# Fitting a minibinder to a GIY-YIG domain

How does a small helical protein grip a surface that is both greasy and charged? This site on a bacterial GIY-YIG domain-containing protein offers a loop with an exposed isoleucine and accessible backbone groups, flanked by aromatic rings, arginines and lysines. A binder has to cover the nonpolar parts while finding partners for the polar groups it takes away from water. All the structures and binding effects described here are computed, not measured.

The target sequence: MQYGGTVYIMTNAIHTVLYIGVTSDLYARVSEHKEKKYPTSFTARYNCSKLVYYETFSRIEEAIIREKQMKKWKRTWKLEAINKMNPQWKDLFKTL

The starting minibinder, 83 residues long: ESAKANIKRRLRAQGMSYKAFLSPENRQIFAELTGQYYKSTGKSEKEGREAMSAILKMSNIQYLQFYFKQLEKLDEAAAKDDQ

Co-folded model of the target and the binder:
């Protein structure tokens, strides 16, 4: 079954940045972040190579709405979402 | 609640143990990211090195306080970055 869109959060080794993105292909997009395909991008500049959260929707429009909501959240709400899904803050890419 | 206990709780909420965060390896990583950020915004090589040196010389409490202060700034920068 093909998913329409995924909202996700990337971070770095010391968890300073919580970068929120949306994609139609999570594996490919996280691979681009890890490879620093776009070296001037925010994620490349802050070494955001760890995937700590994702949420998949049947339609990309739903994921975009969710991304916009999450970008307005205070940090503590982002932390609550991560800690509920991934309390050990493991790199979820390894299990995709 | 003491200031140290509060810091430990805030770090655990961030997925970081107090011991791991204070390691020389993690302080070095934070210093490098801060210096790299300074250079990417047009600061000189000297200004980048000074930022890194300041972070490496901070007391542990100063380092922790600076880390949490920077999180808000970085969250704002990340929210404004379009790809």
């Amino acid at each position: 079954m093909q998913y329409g869109g995924t909202v996700y959060i990337m971070t770095n080794a010391i968890h300073t940045v919580l970068y929120i993105g949306v994609t139609s292909d999570l594996y490919a997009r996280v691979s681009e972040h890890k490879e620093k395909k776009y070296p001037t991008s925010f994620t490349a500049r802050y070494n955001c190579s760890k995937l700590v959260y994702y949420e998949t929707f049947s339609r990309i429009e739903e994921a975009i709405i969710r991304e916009k909501q999450m970008k307005k959240w205070k940090r503590t709400w982002k932390l609550e979402a991560i800690n509920k899904m991934n309390p050990q803050w493991k790199d979820l890419f390894k299990t995709l | 609640e003491s200031a140290k206990a509060n810091i430990k709780r805030r770090l655990r909420a961030q997925g970081m143990s107090y011991k791991a965060f204070l390691s020389p390896e993690n302080r070095q990583i934070f210093a490098e990211l801060t210096g790299q950020y300074y250079k990417s915004t047009g600061k000189s090589e000297k200004e980048g090195r000074e930022a890194m040196s300041a972070i490496l010389k901070m007391s542990n409490i100063q380092y922790l306080q600076f880390y949490f202060k920077q999180l808000e700034k970085l969250d704002e920068a990340a929210a404004k970055d379009d790809q």

In the starting model, Gln14 on the binder's helix 1 hydrogen-bonds to target His15 and Arg75. Helix 3 runs from target Ile14 to Tyr46, while helix 5 lies along target Thr16, Val17, Arg75 and Phe42. Each mutant is made from, and compared with, the best design so far, which we call the parent sequence.

## Helices 1 and 3 against the target's arginines

Would a mutant with binder Gln14 to Asp outcompete the starting design? No, it is predicted to lose by a wide margin. Glutamine hydrogen-bonds to the backbone of target His15 and leans against Leu79. Aspartate forms a salt bridge with target Arg75 and keeps its own backbone bond to His15, but gives up those other contacts. It may simply be too short for this position.

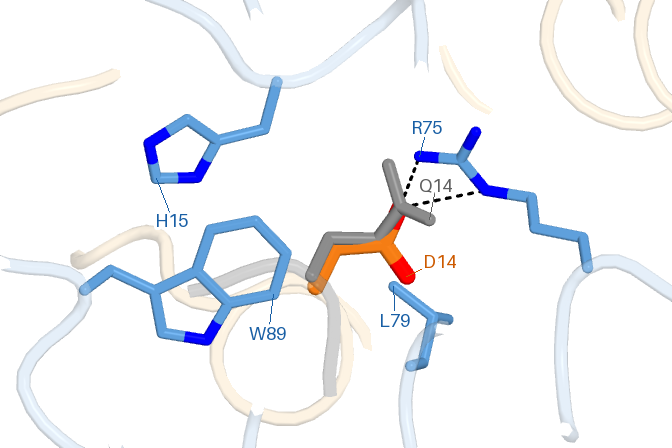
Binder Gln14 to Asp beside target His15, Arg75, Leu79 and Trp89, with the old side chain gray, the new one orange and target residues blue. Only one of the repeated predictions is pictured each time, with dashes for its possible hydrogen bonds; only those that persist from model to model count as bonds in the text.

Which way does binding move with Ser40 to Asp, on the binder's helix 3? Sharply upward, by prediction. Serine hardly reaches target Arg45, whereas aspartate forms a salt bridge with it, hydrogen-bonds to Tyr46 and rests against both. Binder Gln36 also comes into contact with that tyrosine. A carboxylate that serves the arginine and the tyrosine together probably explains the gain, and this mutant becomes the parent sequence.

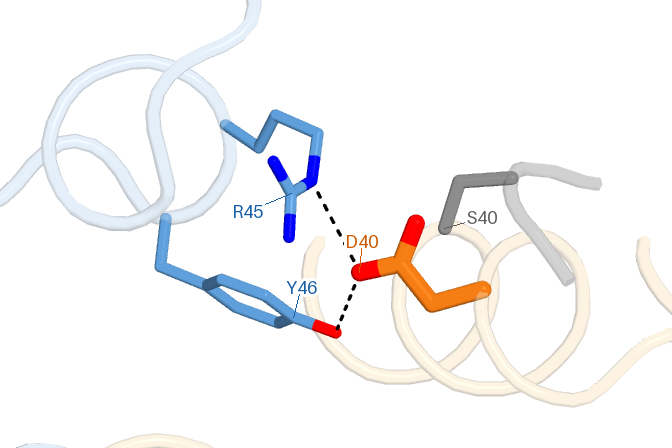
Binder Ser40 to Asp near target Arg45 and Tyr46, with the old binder laid onto the new pose.

Does binder Gln14 to Tyr weaken the interaction? Yes, the modelled interaction is weaker. The ring lies against target Arg75 and Leu79, but glutamine's hydrogen bond to the arginine is gone. A bulky, rigid group seems a poor substitute for a flexible amide here, so Gln14 stays.

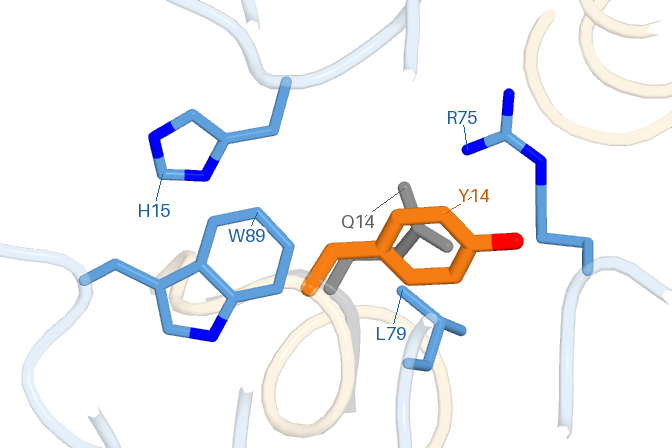
Binder Gln14 to Tyr among target His15, Arg75, Leu79 and Trp89.

## Helix 5 and the edges of the interface

Does Leu71 to Gly, on the binder's helix 5, leave binding intact? Yes, and it is predicted to improve it. Leucine touches target Thr16 and Arg75; glycine instead hydrogen-bonds to that arginine through its backbone. Nearby, binder Asp75 gains a hydrogen bond to the backbone of target Leu18, and binder Ala78 meets target Tyr19. Glycine usually destabilizes a helix, but removing bulk may let this one sit better. Gly71 joins the parent sequence.

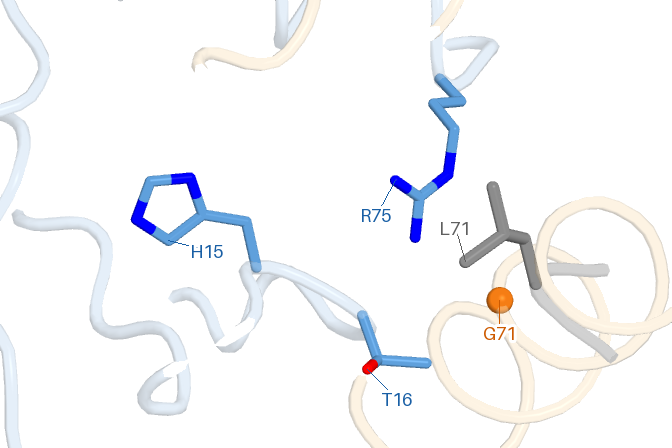
Binder Leu71 to Gly beside target His15, Thr16 and Arg75.

Would we regret ordering Gln83 to Arg, at the binder's C-terminus? Not really, since predicted binding is unchanged. Glutamine only brushes target Tyr19, Arg29 and Ser41, and arginine finds no lasting partner. There seems to be little to lose here, and with nothing gained the parent sequence stands.

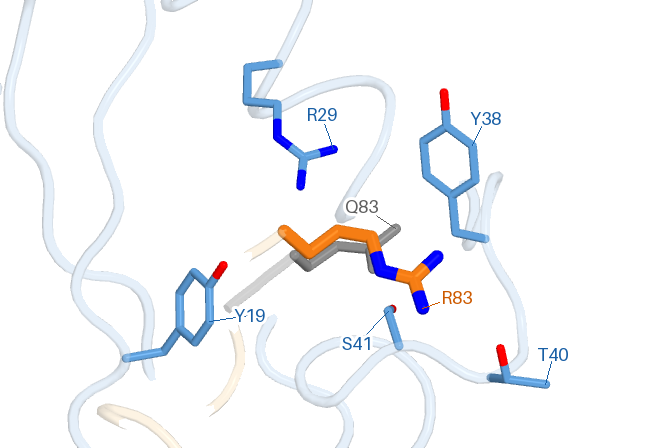
Binder Gln83 to Arg with target Tyr19, Arg29, Tyr38, Thr40 and Ser41.

Should we expect binder Ala13 to Leu to keep, gain or lose binding? It is expected to keep it. Either residue hydrogen-bonds to target Asn83 through the backbone, which needs no particular side chain. Leucine's extra carbons add no contact, and Ala13 remains.

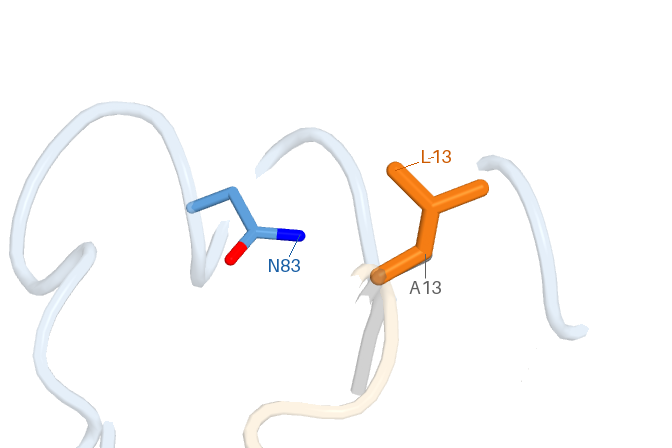
Binder Ala13 to Leu next to target Asn83.

Would binder Gly71 to Ala outcompete the parent sequence? Plausibly not; the models look evenly matched. Alanine trades glycine's backbone hydrogen bond to target Arg75 for simple contact with that residue. There is apparently room for a methyl group where leucine fares less well. We keep Gly71.

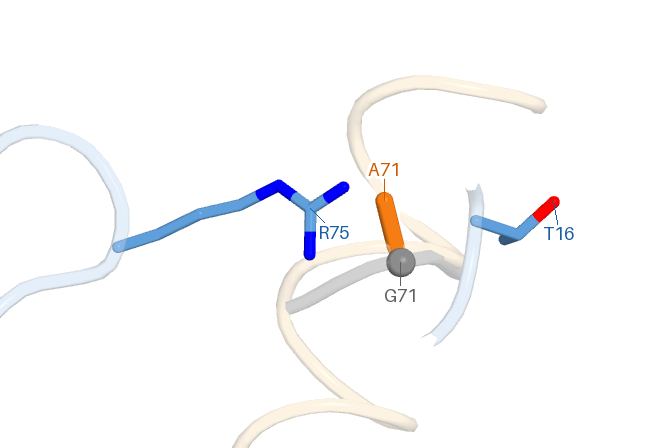
Binder Gly71 to Ala beside target Thr16 and Arg75.

In which direction does Asp82 to Glu, in the binder's tail, shift binding? In neither, according to the prediction. Aspartate forms a salt bridge with target Lys71 but also sits near the negative charge of target Glu67. Glutamate engages neither for long, so perhaps an attraction and a repulsion disappear together. The replacement is not carried forward.

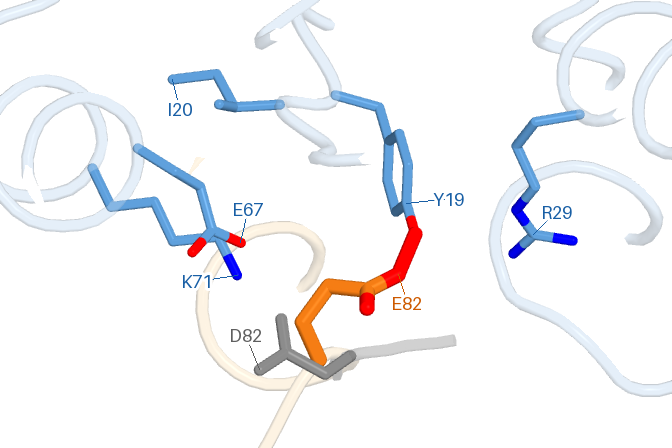
Binder Asp82 to Glu with target Tyr19, Ile20, Arg29, Glu67 and Lys71.

Do binder Ala78 to Glu and Asp82 to Gly, made together, weaken the interaction? No, the computed interaction is essentially unaffected. Glu78 retains alanine's contacts with target Tyr19 and Phe42, adding a hydrogen bond to the Ile20 backbone and a salt bridge with Lys71. Meanwhile Gly82 surrenders the tail's bridge to that lysine, and binder Asp75 loses its bond to target Leu18. Gains and losses may cancel, and neither replacement is kept.

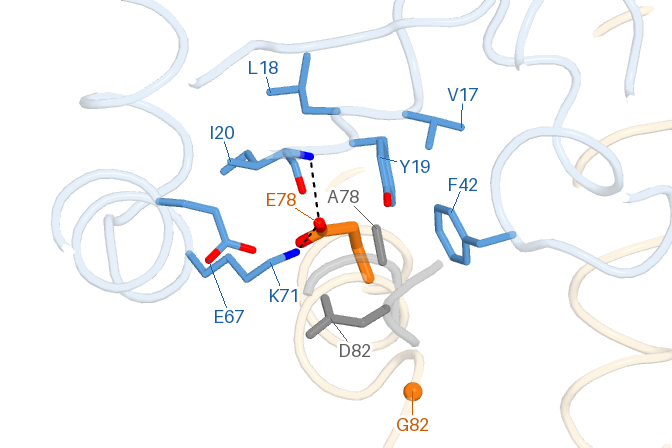
Binder Ala78 to Glu and Asp82 to Gly, with target residues including Tyr19, Ile20, Phe42, Glu67 and Lys71.

## The patches around target Tyr46 and Arg75

Does pairing binder Gln36 to Glu with Asp40 to Leu leave binding intact? No, it impairs predicted binding. Leucine still touches target Arg45 and Tyr46 but cannot make aspartate's salt bridge or hydrogen bond. Glu36 stays against the tyrosine, yet loses glutamine's backbone bond to it and its contact with the arginine. Lost polar bonding is a likely cause, though we cannot divide the blame between the replacements. Both are dropped.

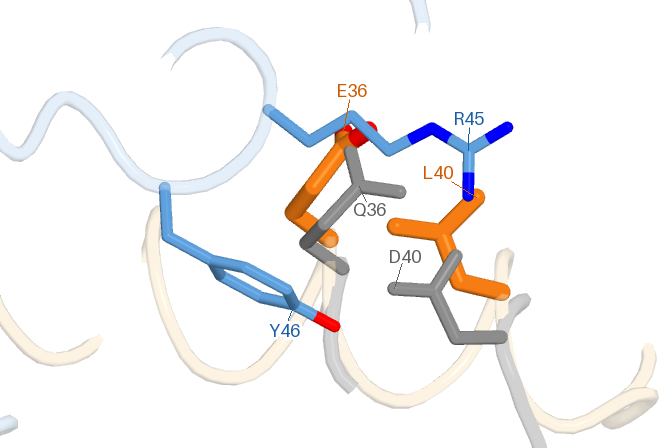
Binder Gln36 to Glu and Asp40 to Leu facing target Arg45 and Tyr46.

Is binder Glu72 to Trp a mutant we would regret making? Probably, because modelled binding gets worse. Glutamate only grazes target Arg75, while tryptophan lies against it. However, binder Gln14 and Tyr67 both lose hydrogen bonds to the backbone of target His15. The large ring may win its contact by disturbing the fit along the target's loop, so Glu72 stays.

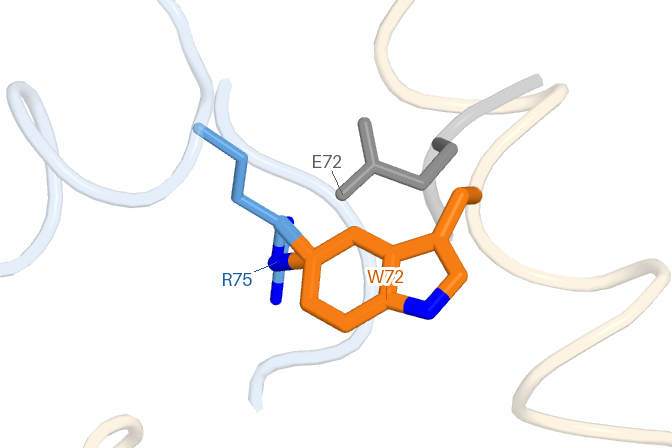
Binder Glu72 to Trp next to target Arg75.

Is binder Gln14 to Lys likely to keep, gain or lose binding? The prediction is that it keeps it. Lysine brings a positive charge near target Arg75 and loses touch with Trp89, but preserves the hydrogen bonds with His15 and the contact with Leu79. Set beside aspartate and tyrosine, it suggests that reach and flexibility matter more here than complementary charge. The parent sequence retains glutamine.

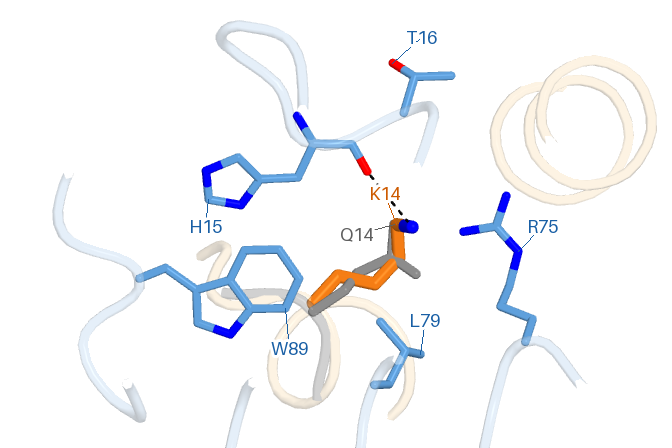
Binder Gln14 to Lys among target His15, Thr16, Arg75, Leu79 and Trp89.

## The target's Ile14 loop and its flanking helices

Would Ile29 to Met, on the binder's helix 3, beat the parent sequence to the target? Probably not, as the two are predicted to be about equal. Both side chains rest against target Ile14, and no other contact changes. This greasy spot seems to accept either a branched or an unbranched partner. Ile29 stays.

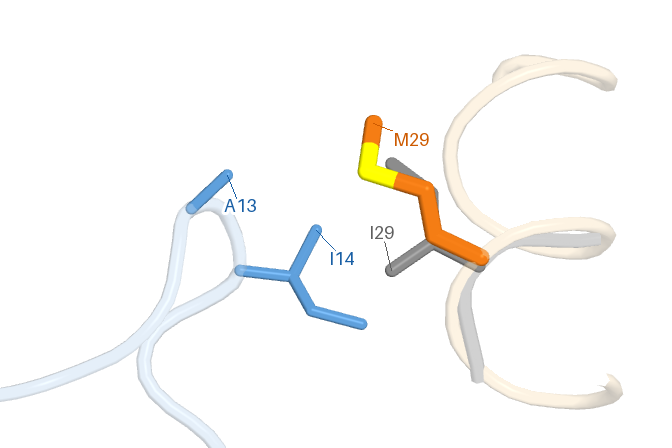
Binder Ile29 to Met beside target Ala13 and Ile14.

Does binding go up or down with binder Ala79 to Ser? It is predicted to stay level. Serine touches target Lys71 as alanine does, and its hydroxyl adds no hydrogen bond to the target. Binder Asp81 does gain one to the backbone of target Phe42, without evident benefit, so we keep alanine.

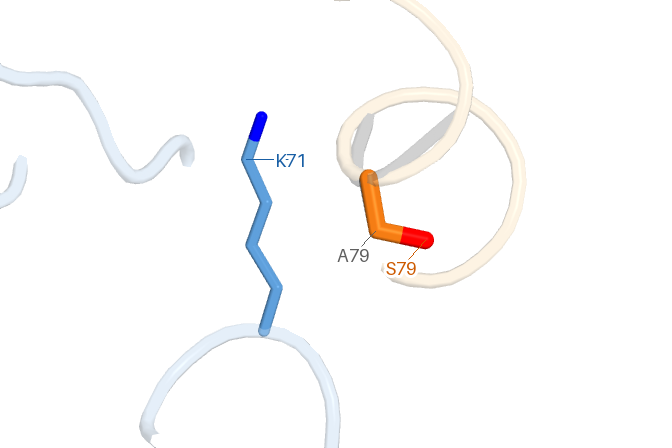
Binder Ala79 to Ser next to target Lys71.

Does binder Gly71 to His loosen the hold on the target? Yes, predicted binding weakens. Histidine touches target Thr16 and Arg75, as leucine does, and even hydrogen-bonds to the arginine, while binder Gln14 loses its bond to the backbone of target His15. Both large residues fall behind glycine and alanine does not, which points to size as the problem. Gly71 remains.

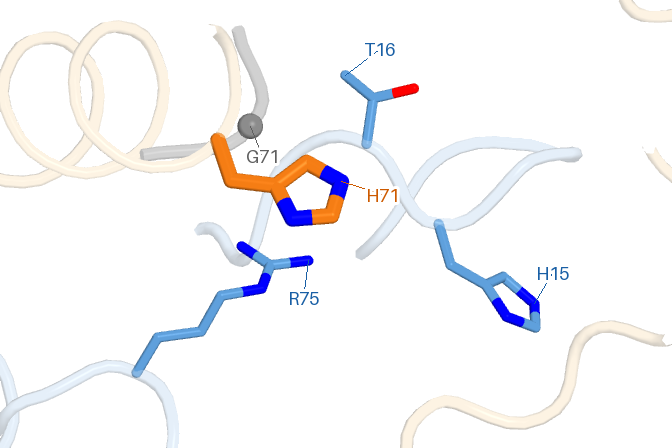
Binder Gly71 to His beside target His15, Thr16 and Arg75.

Does binding survive binder Phe21 to Met combined with Leu33 to Thr? Yes, and it is computed to improve. Methionine, on helix 2, takes over phenylalanine's contact with target Ile14. Threonine keeps leucine's contact with target Tyr46 but no longer reaches Thr16. These contacts do not explain the gain, and neither replacement is tested alone. Both enter the parent sequence.

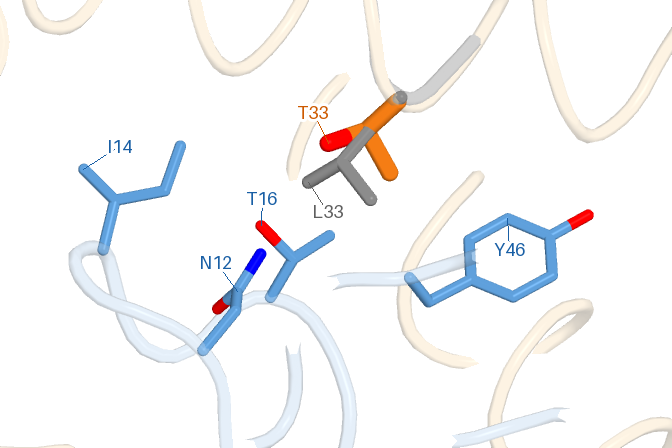
Binder Leu33 to Thr with target Asn12, Ile14, Thr16 and Tyr46.

Would we be sorry to have ordered binder Asp40 to Asn? Not really; expected binding is about the same. The salt bridge with target Arg45 disappears, but the amide hydrogen-bonds to both Arg45 and Tyr46. Aspartate's advantage over serine may therefore owe more to reaching both partners with a polar group than to charge itself. Asp40 is retained.

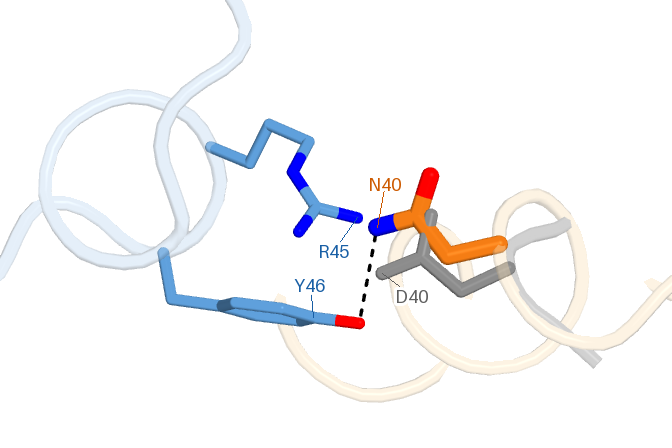
Binder Asp40 to Asn facing target Arg45 and Tyr46.

What should we expect of binder Ala79 to Asp: binding kept, gained or lost? Kept, the prediction says. Aspartate stays against target Lys71 and forms a salt bridge with Lys78, but binder Asp75 loses its own bridge to Lys78. The lysine appears merely to change partners, and the parent sequence stands.

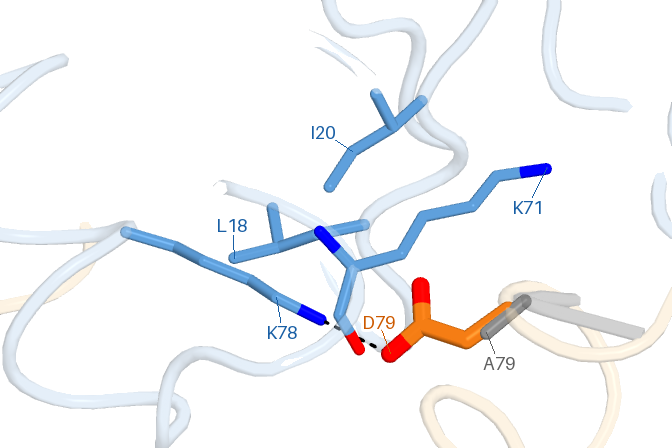
Binder Ala79 to Asp with target Leu18, Ile20, Lys71 and Lys78.

## The interface as a whole

The highest-ranked design carries Phe21 to Met, Leu33 to Thr, Ser40 to Asp and Leu71 to Gly. It is predicted to bind far better than the start, and its interface is modelled with confidence.

Its sequence: ESAKANIKRRLRAQGMSYKAMLSPENRQIFAETTGQYYKDTGKSEKEGREAMSAILKMSNIQYLQFYFKQGEKLDEAAAKDDQ

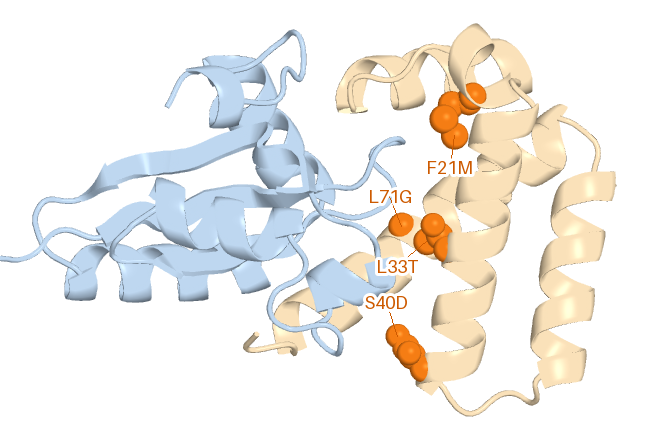
The whole final complex, with the target pale blue, the binder pale orange and the side chains that differ from the start as orange spheres.

What, then, does this target want? At binder position 40, the predictions favor aspartate or asparagine, which can bond to both target Arg45 and Tyr46. At binder position 71, facing target Arg75, they favor something as small as glycine or alanine. At binder position 14 they favor a long, flexible, polar side chain, glutamine or lysine, that reaches target His15 and Leu79.

Around these positions, the best model covers target Ile14 with nonpolar side chains, including binder Met16, Met21 and Ile29. Binder Tyr67 and Asp75 hydrogen-bond to the backbone of the target's loop, and binder Thr33 and Leu74 rest against target Tyr46. Most of these are not varied individually, and Met21 and Thr33 are supported only as a pair. The replacements tried at binder positions 13, 29, 78, 79, 82 and 83 make little predicted difference.

The predictions argue against giving the binder aspartate or tyrosine at 14, bulk at 71, tryptophan at 72, or Glu36 together with Leu40. They also warn against trusting a new salt bridge or an added contact on its own, since at this site a side chain's length and fit appear to matter more.